Mutating a minibinder against Schistosoma heat shock protein beta-11

The target is heat shock protein beta-11 from Schistosoma.

Target sequence: MDCVSGSDGCFVSFATSWGKSHPPENVLDKRKGSFWITTGLFPQMLVISLDQPRKVSQIKIVTSRVKALCVETSSHTEPDNFTLKFEKTLPHSDGQLQITELPINDTHLHHVRLKILSGYNHFVAVYKVLFDGK

Starting binder sequence: QNYDFDYDEEYFKEVWKKRVRQLGAEEKADIYGEKFDQEFEELKKKSGNVTANVVMDLMDKLIDELLAQ

All structures and binding effects described here come from computed predictions, not from measurements.

Round 1. Does the binder mutation Y11Q damage binding to the target?

Result: It does; predicted binding suffers. In the binder's first helix, Y11 rests against target G19, S21 and H22, whereas the glutamine variant cannot be placed reliably. The broad aromatic ring probably covers this loop better than a slim polar side chain. The starting design remains the reference, the best design so far, on which each new mutation is made.

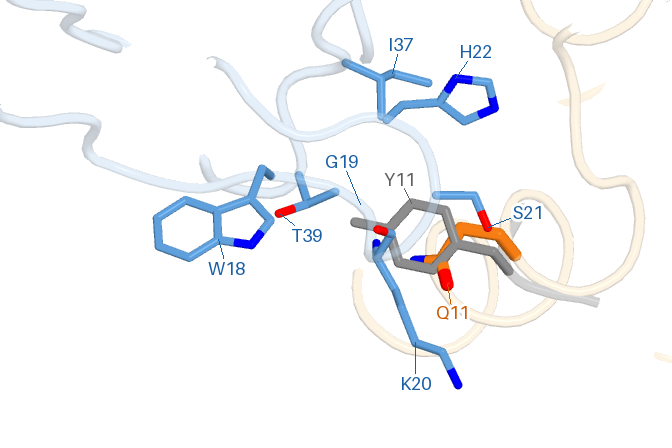
Y11Q near target G19, S21 and H22, with the old side chain gray, the new one orange and target residues blue. Each close-up shows one of several predicted models, with close polar atoms joined by dashes; the text counts only contacts that most of the models share.

Round 2. Would ordering F12K give you a better binder than the reference?

Result: No, a worse one is predicted. Binder F12, also in the first helix, lies against target H22, F35 and I37. The lysine variant has no dependable pose, but a charge plausibly suits this largely nonpolar patch poorly.

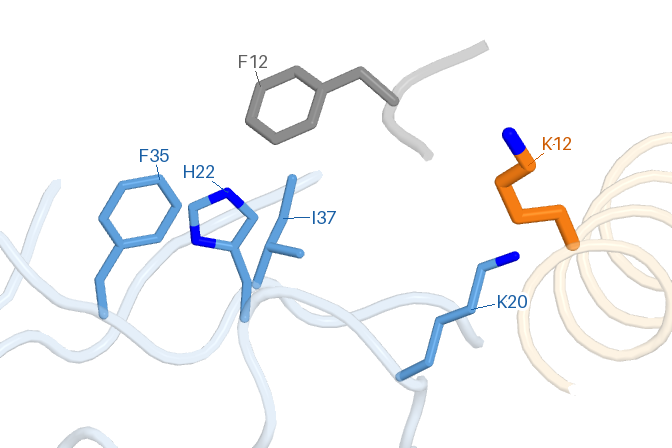
F12K laid onto the reference pose, beside target H22, F35 and I37.

Round 3. Would the binder bind better or worse after F12Y?

Result: Worse, by prediction. Tyrosine only adds a hydroxyl to the ring facing target H22, F35 and I37, yet the binder's placement becomes uncertain. The site may tolerate neither extra length nor extra polarity.

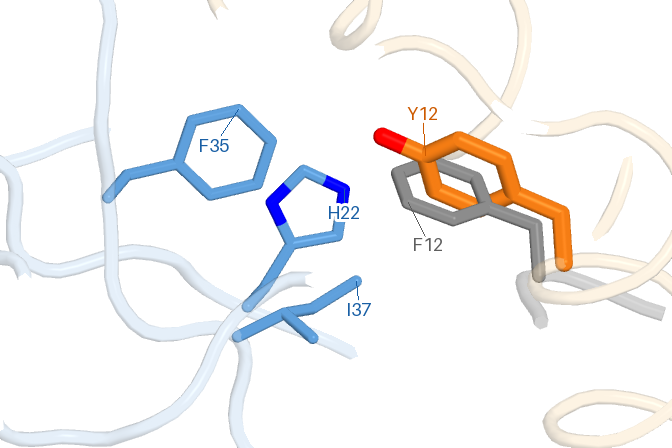
F12Y with target H22, F35 and I37.

Round 4. Does F5D harm binding to the target?

Result: It doesn't; predicted binding improves greatly, and this variant becomes the reference. Neither residue at this binder loop position holds a steady target contact. Elsewhere, binder M56 gains contact with target R65 and F123, and the backbone of binder N53 hydrogen bonds to R65, while binder D57 loses its bond to target N121. Aspartate may suit an exposed loop better than a greasy ring, though the contacts do not clearly explain so large a gain.

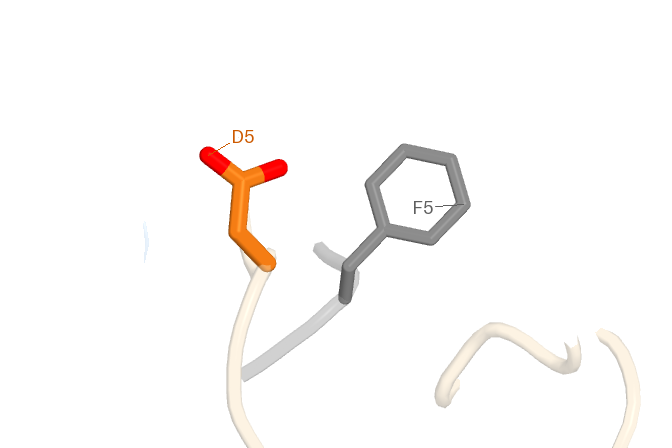
F5D, with no target residue close enough to be drawn.

Round 5. Would choosing D60Q give you a better binder?

Result: No, a far worse one is expected. From the binder's third helix, D60 touches target N121 and H122 and hydrogen bonds to the H122 backbone. No trustworthy pose emerges with glutamine, suggesting that this bond needs a short, charged acceptor.

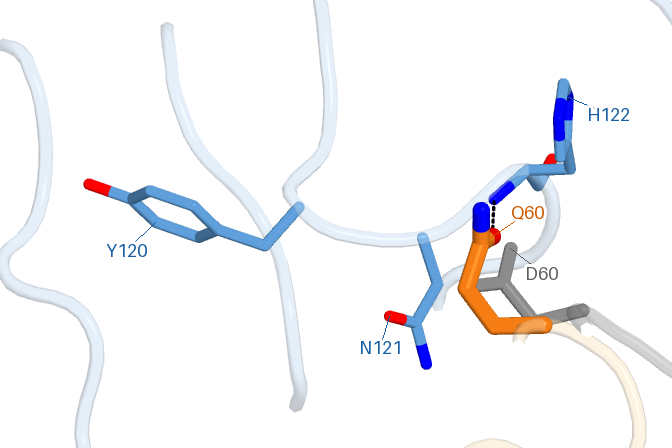
D60Q beside target Y120, N121 and H122.

Round 6. Would binding be better or worse after L23F?

Result: Far worse, as modelled. Binder L23, in the first helix, only grazes target L41, while phenylalanine settles against it. Binder R19, however, loses its own contact with L41, and binder N53 loses its hydrogen bonds to target R65, although new bonds form elsewhere. The larger ring may displace R19 and shift the binder.

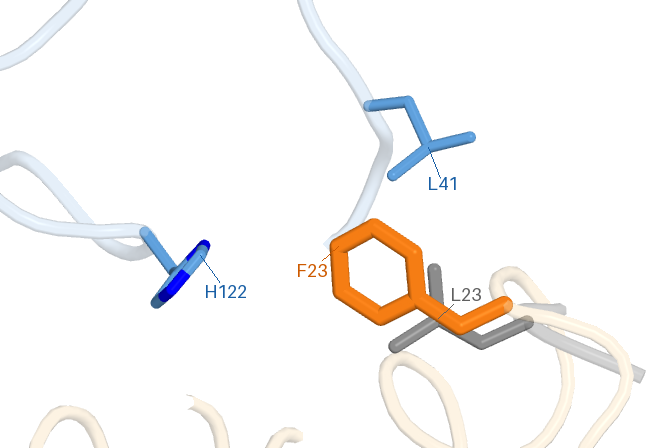
L23F near target L41 and H122.

Round 7. Does F12L damage binding?

Result: It doesn't; computed binding improves, and the mutation is kept. Leucine still meets target H22 and I37 but gives up F35, which binder Y7 now contacts. Binder D6 also reaches target G33, and binder R19 bonds to the backbone of target T39, though binder N53 loses hydrogen bonds. A smaller side chain that is still nonpolar seems to let the neighboring binder loop settle closer.

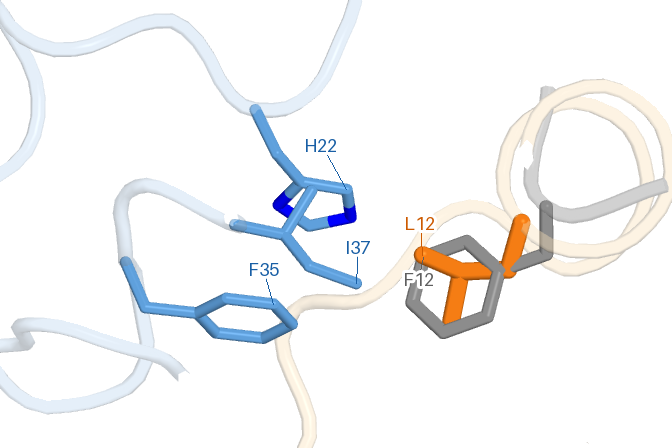
F12L with target H22, F35 and I37.

Round 8. Would ordering D60H give you a better binder than you have now?

Result: No, the prediction is a far worse binder. Binder D60 sits against target N121 and bonds to the backbone of target H122, and histidine leaves the pose unresolved. As with glutamine, being polar appears to be no substitute for aspartate's size and charge.

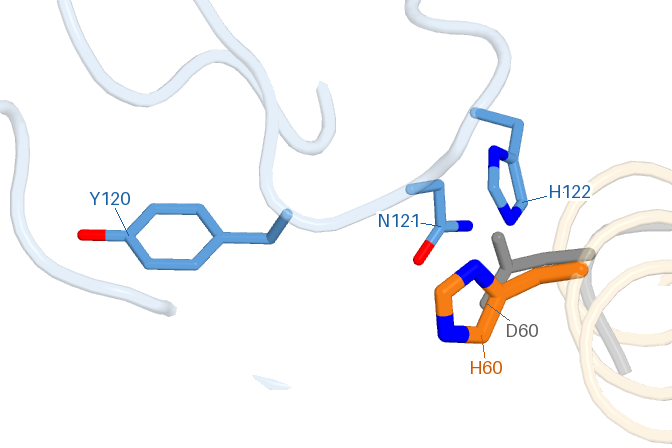
D60H beside target Y120, N121 and H122.

Round 9. Would the binder bind better or worse after L12A?

Result: Far worse, by prediction. Binder L12 covers target H22 and I37, while the alanine variant cannot be positioned with confidence. A methyl group is probably too small to fill the patch, so shrinking this side chain helps only up to a point.

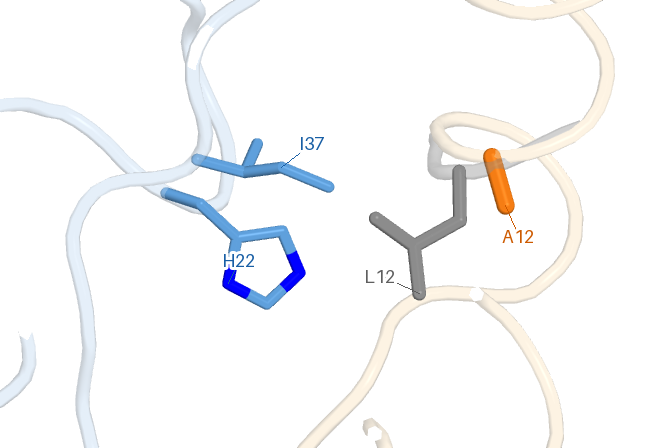
L12A near target H22 and I37.

Round 10. Does D6Y impair binding to the target?

Result: It does; modelled binding suffers. Binder loop residue D6 forms a salt bridge with target R31 and lies against G33 and S34. Tyrosine retains only the S34 contact, so the missing charge pair is a likely cause.

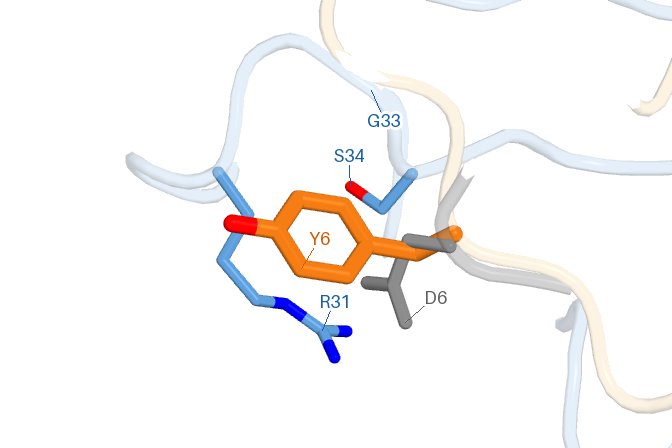
D6Y with target R31, G33 and S34.

Round 11. Would D57Q give you a better binder than the reference?

Result: No, a worse one is expected. Binder D57, in the third helix, makes a salt bridge with target R65 and a hydrogen bond to N121, but also sits near the negative target D94. Glutamine merely leans on R65. Relief from the repulsion apparently fails to repay the lost polar bonds.

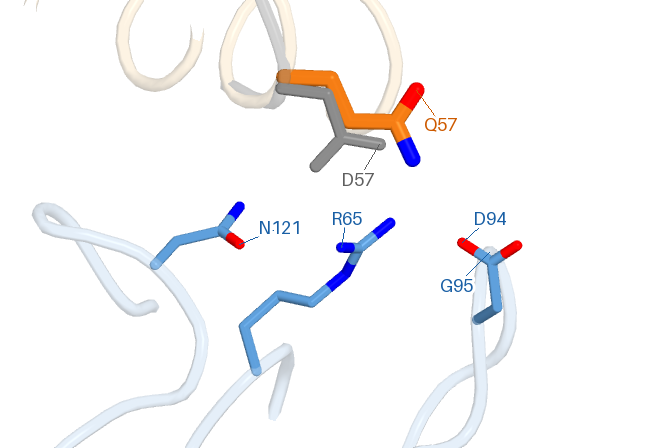
D57Q among target R65, D94, G95 and N121.

Round 12. Would binding be better or worse after M56F?

Result: Better, as computed, and this variant becomes the reference. Binder M56, in the third helix, touches target I37 and A125. Phenylalanine keeps both and extends to target F35, N121 and V124, probably filling this mostly nonpolar surface more fully. Binder D5 also gains a hydrogen bond to target Y127, although binder L12 and R19 lose touch with target I37 and L41, respectively.

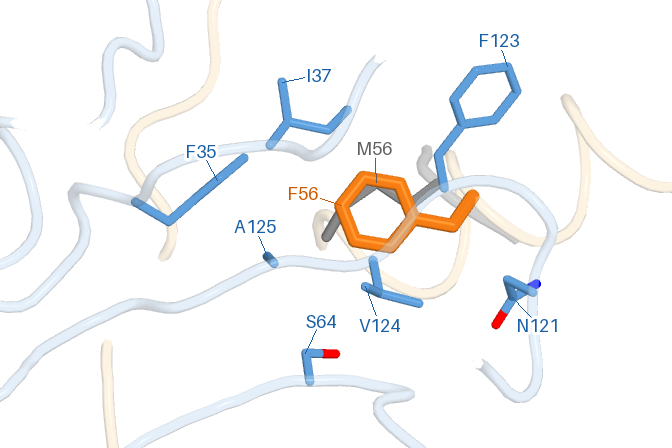
M56F with target F35, I37, N121, V124 and A125.

Round 13. Does V15I damage binding?

Result: It doesn't; predicted binding is stable. Binder V15, in the first helix, rests on target T39 and F123, and isoleucine additionally reaches I37. There seems to be room for the extra carbon but little benefit, so the reference keeps valine.

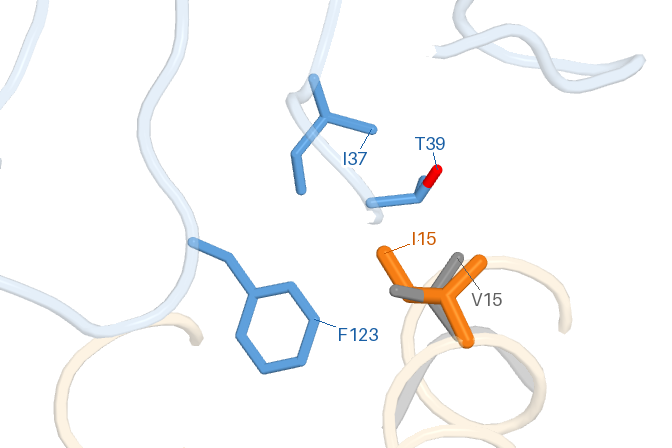
V15I near target I37, T39 and F123.

Round 14. Would ordering D57L give you a better binder?

Result: No, the prediction is a worse binder. Leucine lies against target R65 but cannot reproduce aspartate's salt bridge to it or the hydrogen bond to target N121. Both uncharged replacements fall short, which points to the value of a negative charge here.

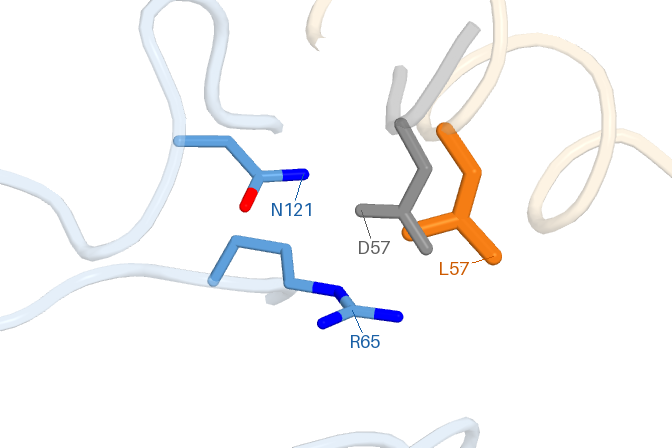
D57L beside target R65 and N121.

Round 15. Would the binder bind better or worse after Q1W?

Result: Neither; it is expected to be similar, and Q1 stays. The backbone of binder Q1 hydrogen bonds to target Q96, whereas tryptophan lies against target K32, V62, L97 and K128. Contacts at a chain end may be too mobile to add much.

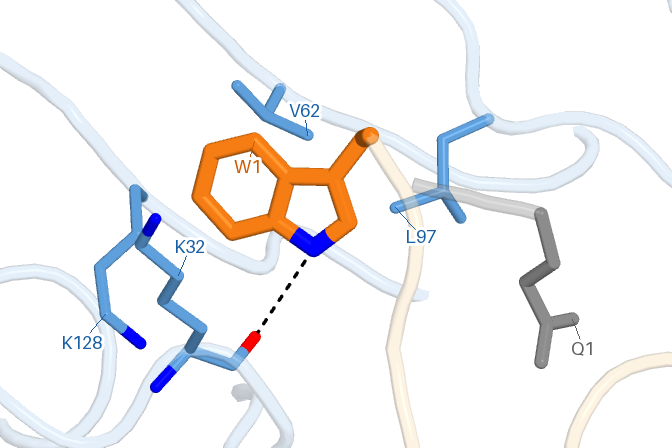
Q1W with the old binder laid onto the new pose, near target K32, V62, L97 and K128.

Round 16. Does D5M harm binding to the target?

Result: It does; computed binding suffers. In the reference, binder D5 touches and hydrogen bonds to target Y127, while methionine finds no lasting partner. The backbone bond between binder D6 and target G33 also disappears. Since phenylalanine and methionine both trail aspartate, this loop position seems to prefer a small polar or acidic residue.

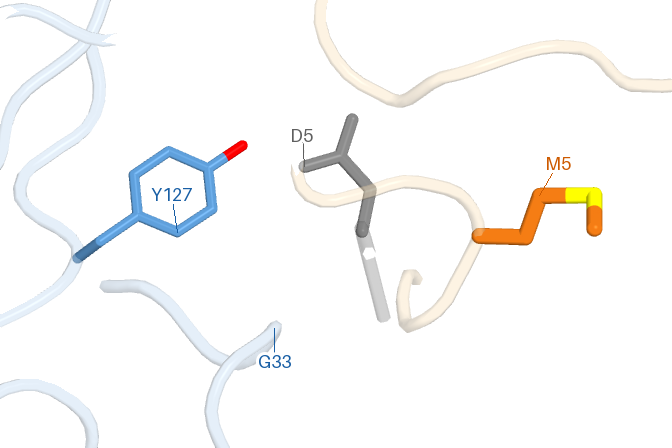
D5M with target G33 and Y127.

Round 17. Would choosing W16L give you a better binder than you have now?

Result: Yes, a better one is predicted, and it becomes the reference. Either side chain at this first-helix position only brushes target F123, so the effect is probably indirect. Binder L12 and R19 regain target I37 and L41, and binder K18 bonds to target T39, while some hydrogen bonds, including binder D5 to target Y127, are lost. Less bulk may let the helix seat more snugly.

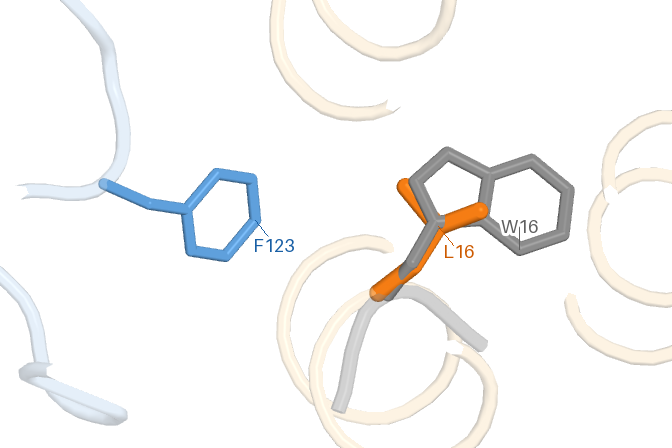
W16L near target F123.

Round 18. Would binding be better or worse after Y7L?

Result: Neither; modelled binding is similar, and Y7 stays. Binder loop residue Y7 rests on target F35, while leucine only skims H22 and F35. Binder A52 picks up contact with F35, which may compensate.

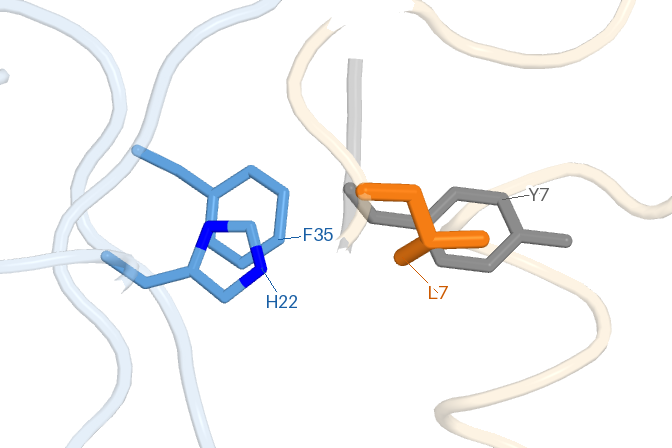
Y7L beside target H22 and F35.

The best design of the series carries F5D/F12L/W16L/M56F. It is predicted to bind far better than the starting design, and its interface is modelled with confidence.

Final binder sequence: QNYDDDYDEEYLKEVLKKRVRQLGAEEKADIYGEKFDQEFEELKKKSGNVTANVVFDLMDKLIDELLAQ

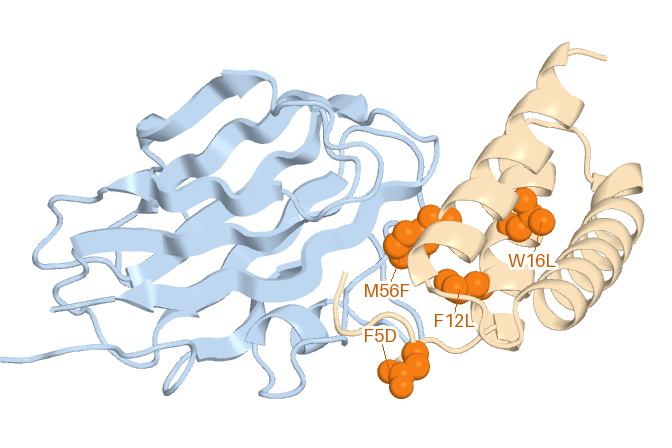
The final complex, with the target pale blue, the binder pale orange and the side chains of F5D/F12L/W16L/M56F as orange spheres.

The predictions favor a binder that covers target F35, I37, F123 and A125 with nonpolar side chains of the proper size. That means phenylalanine at binder position 56, valine or isoleucine at 15, and leucine at 12, where alanine, lysine and aromatic rings all fare worse. Binder Y11 is favored over glutamine against target G19, S21 and H22. Binder R19, M59 and I63 also contact target F123, though no mutation tests them.

Around that patch, the predictions favor aspartates: binder D6 facing target R31, D57 facing target R65, and especially D60 at the backbone of target H122. At the margins, they favor aspartate at binder position 5 and leucine at 16 and 23, while positions 1 and 7 tolerate the changes tried. They argue against removing those acidic groups, placing a greasy side chain at 5, or putting a bulky ring at 16 or 23.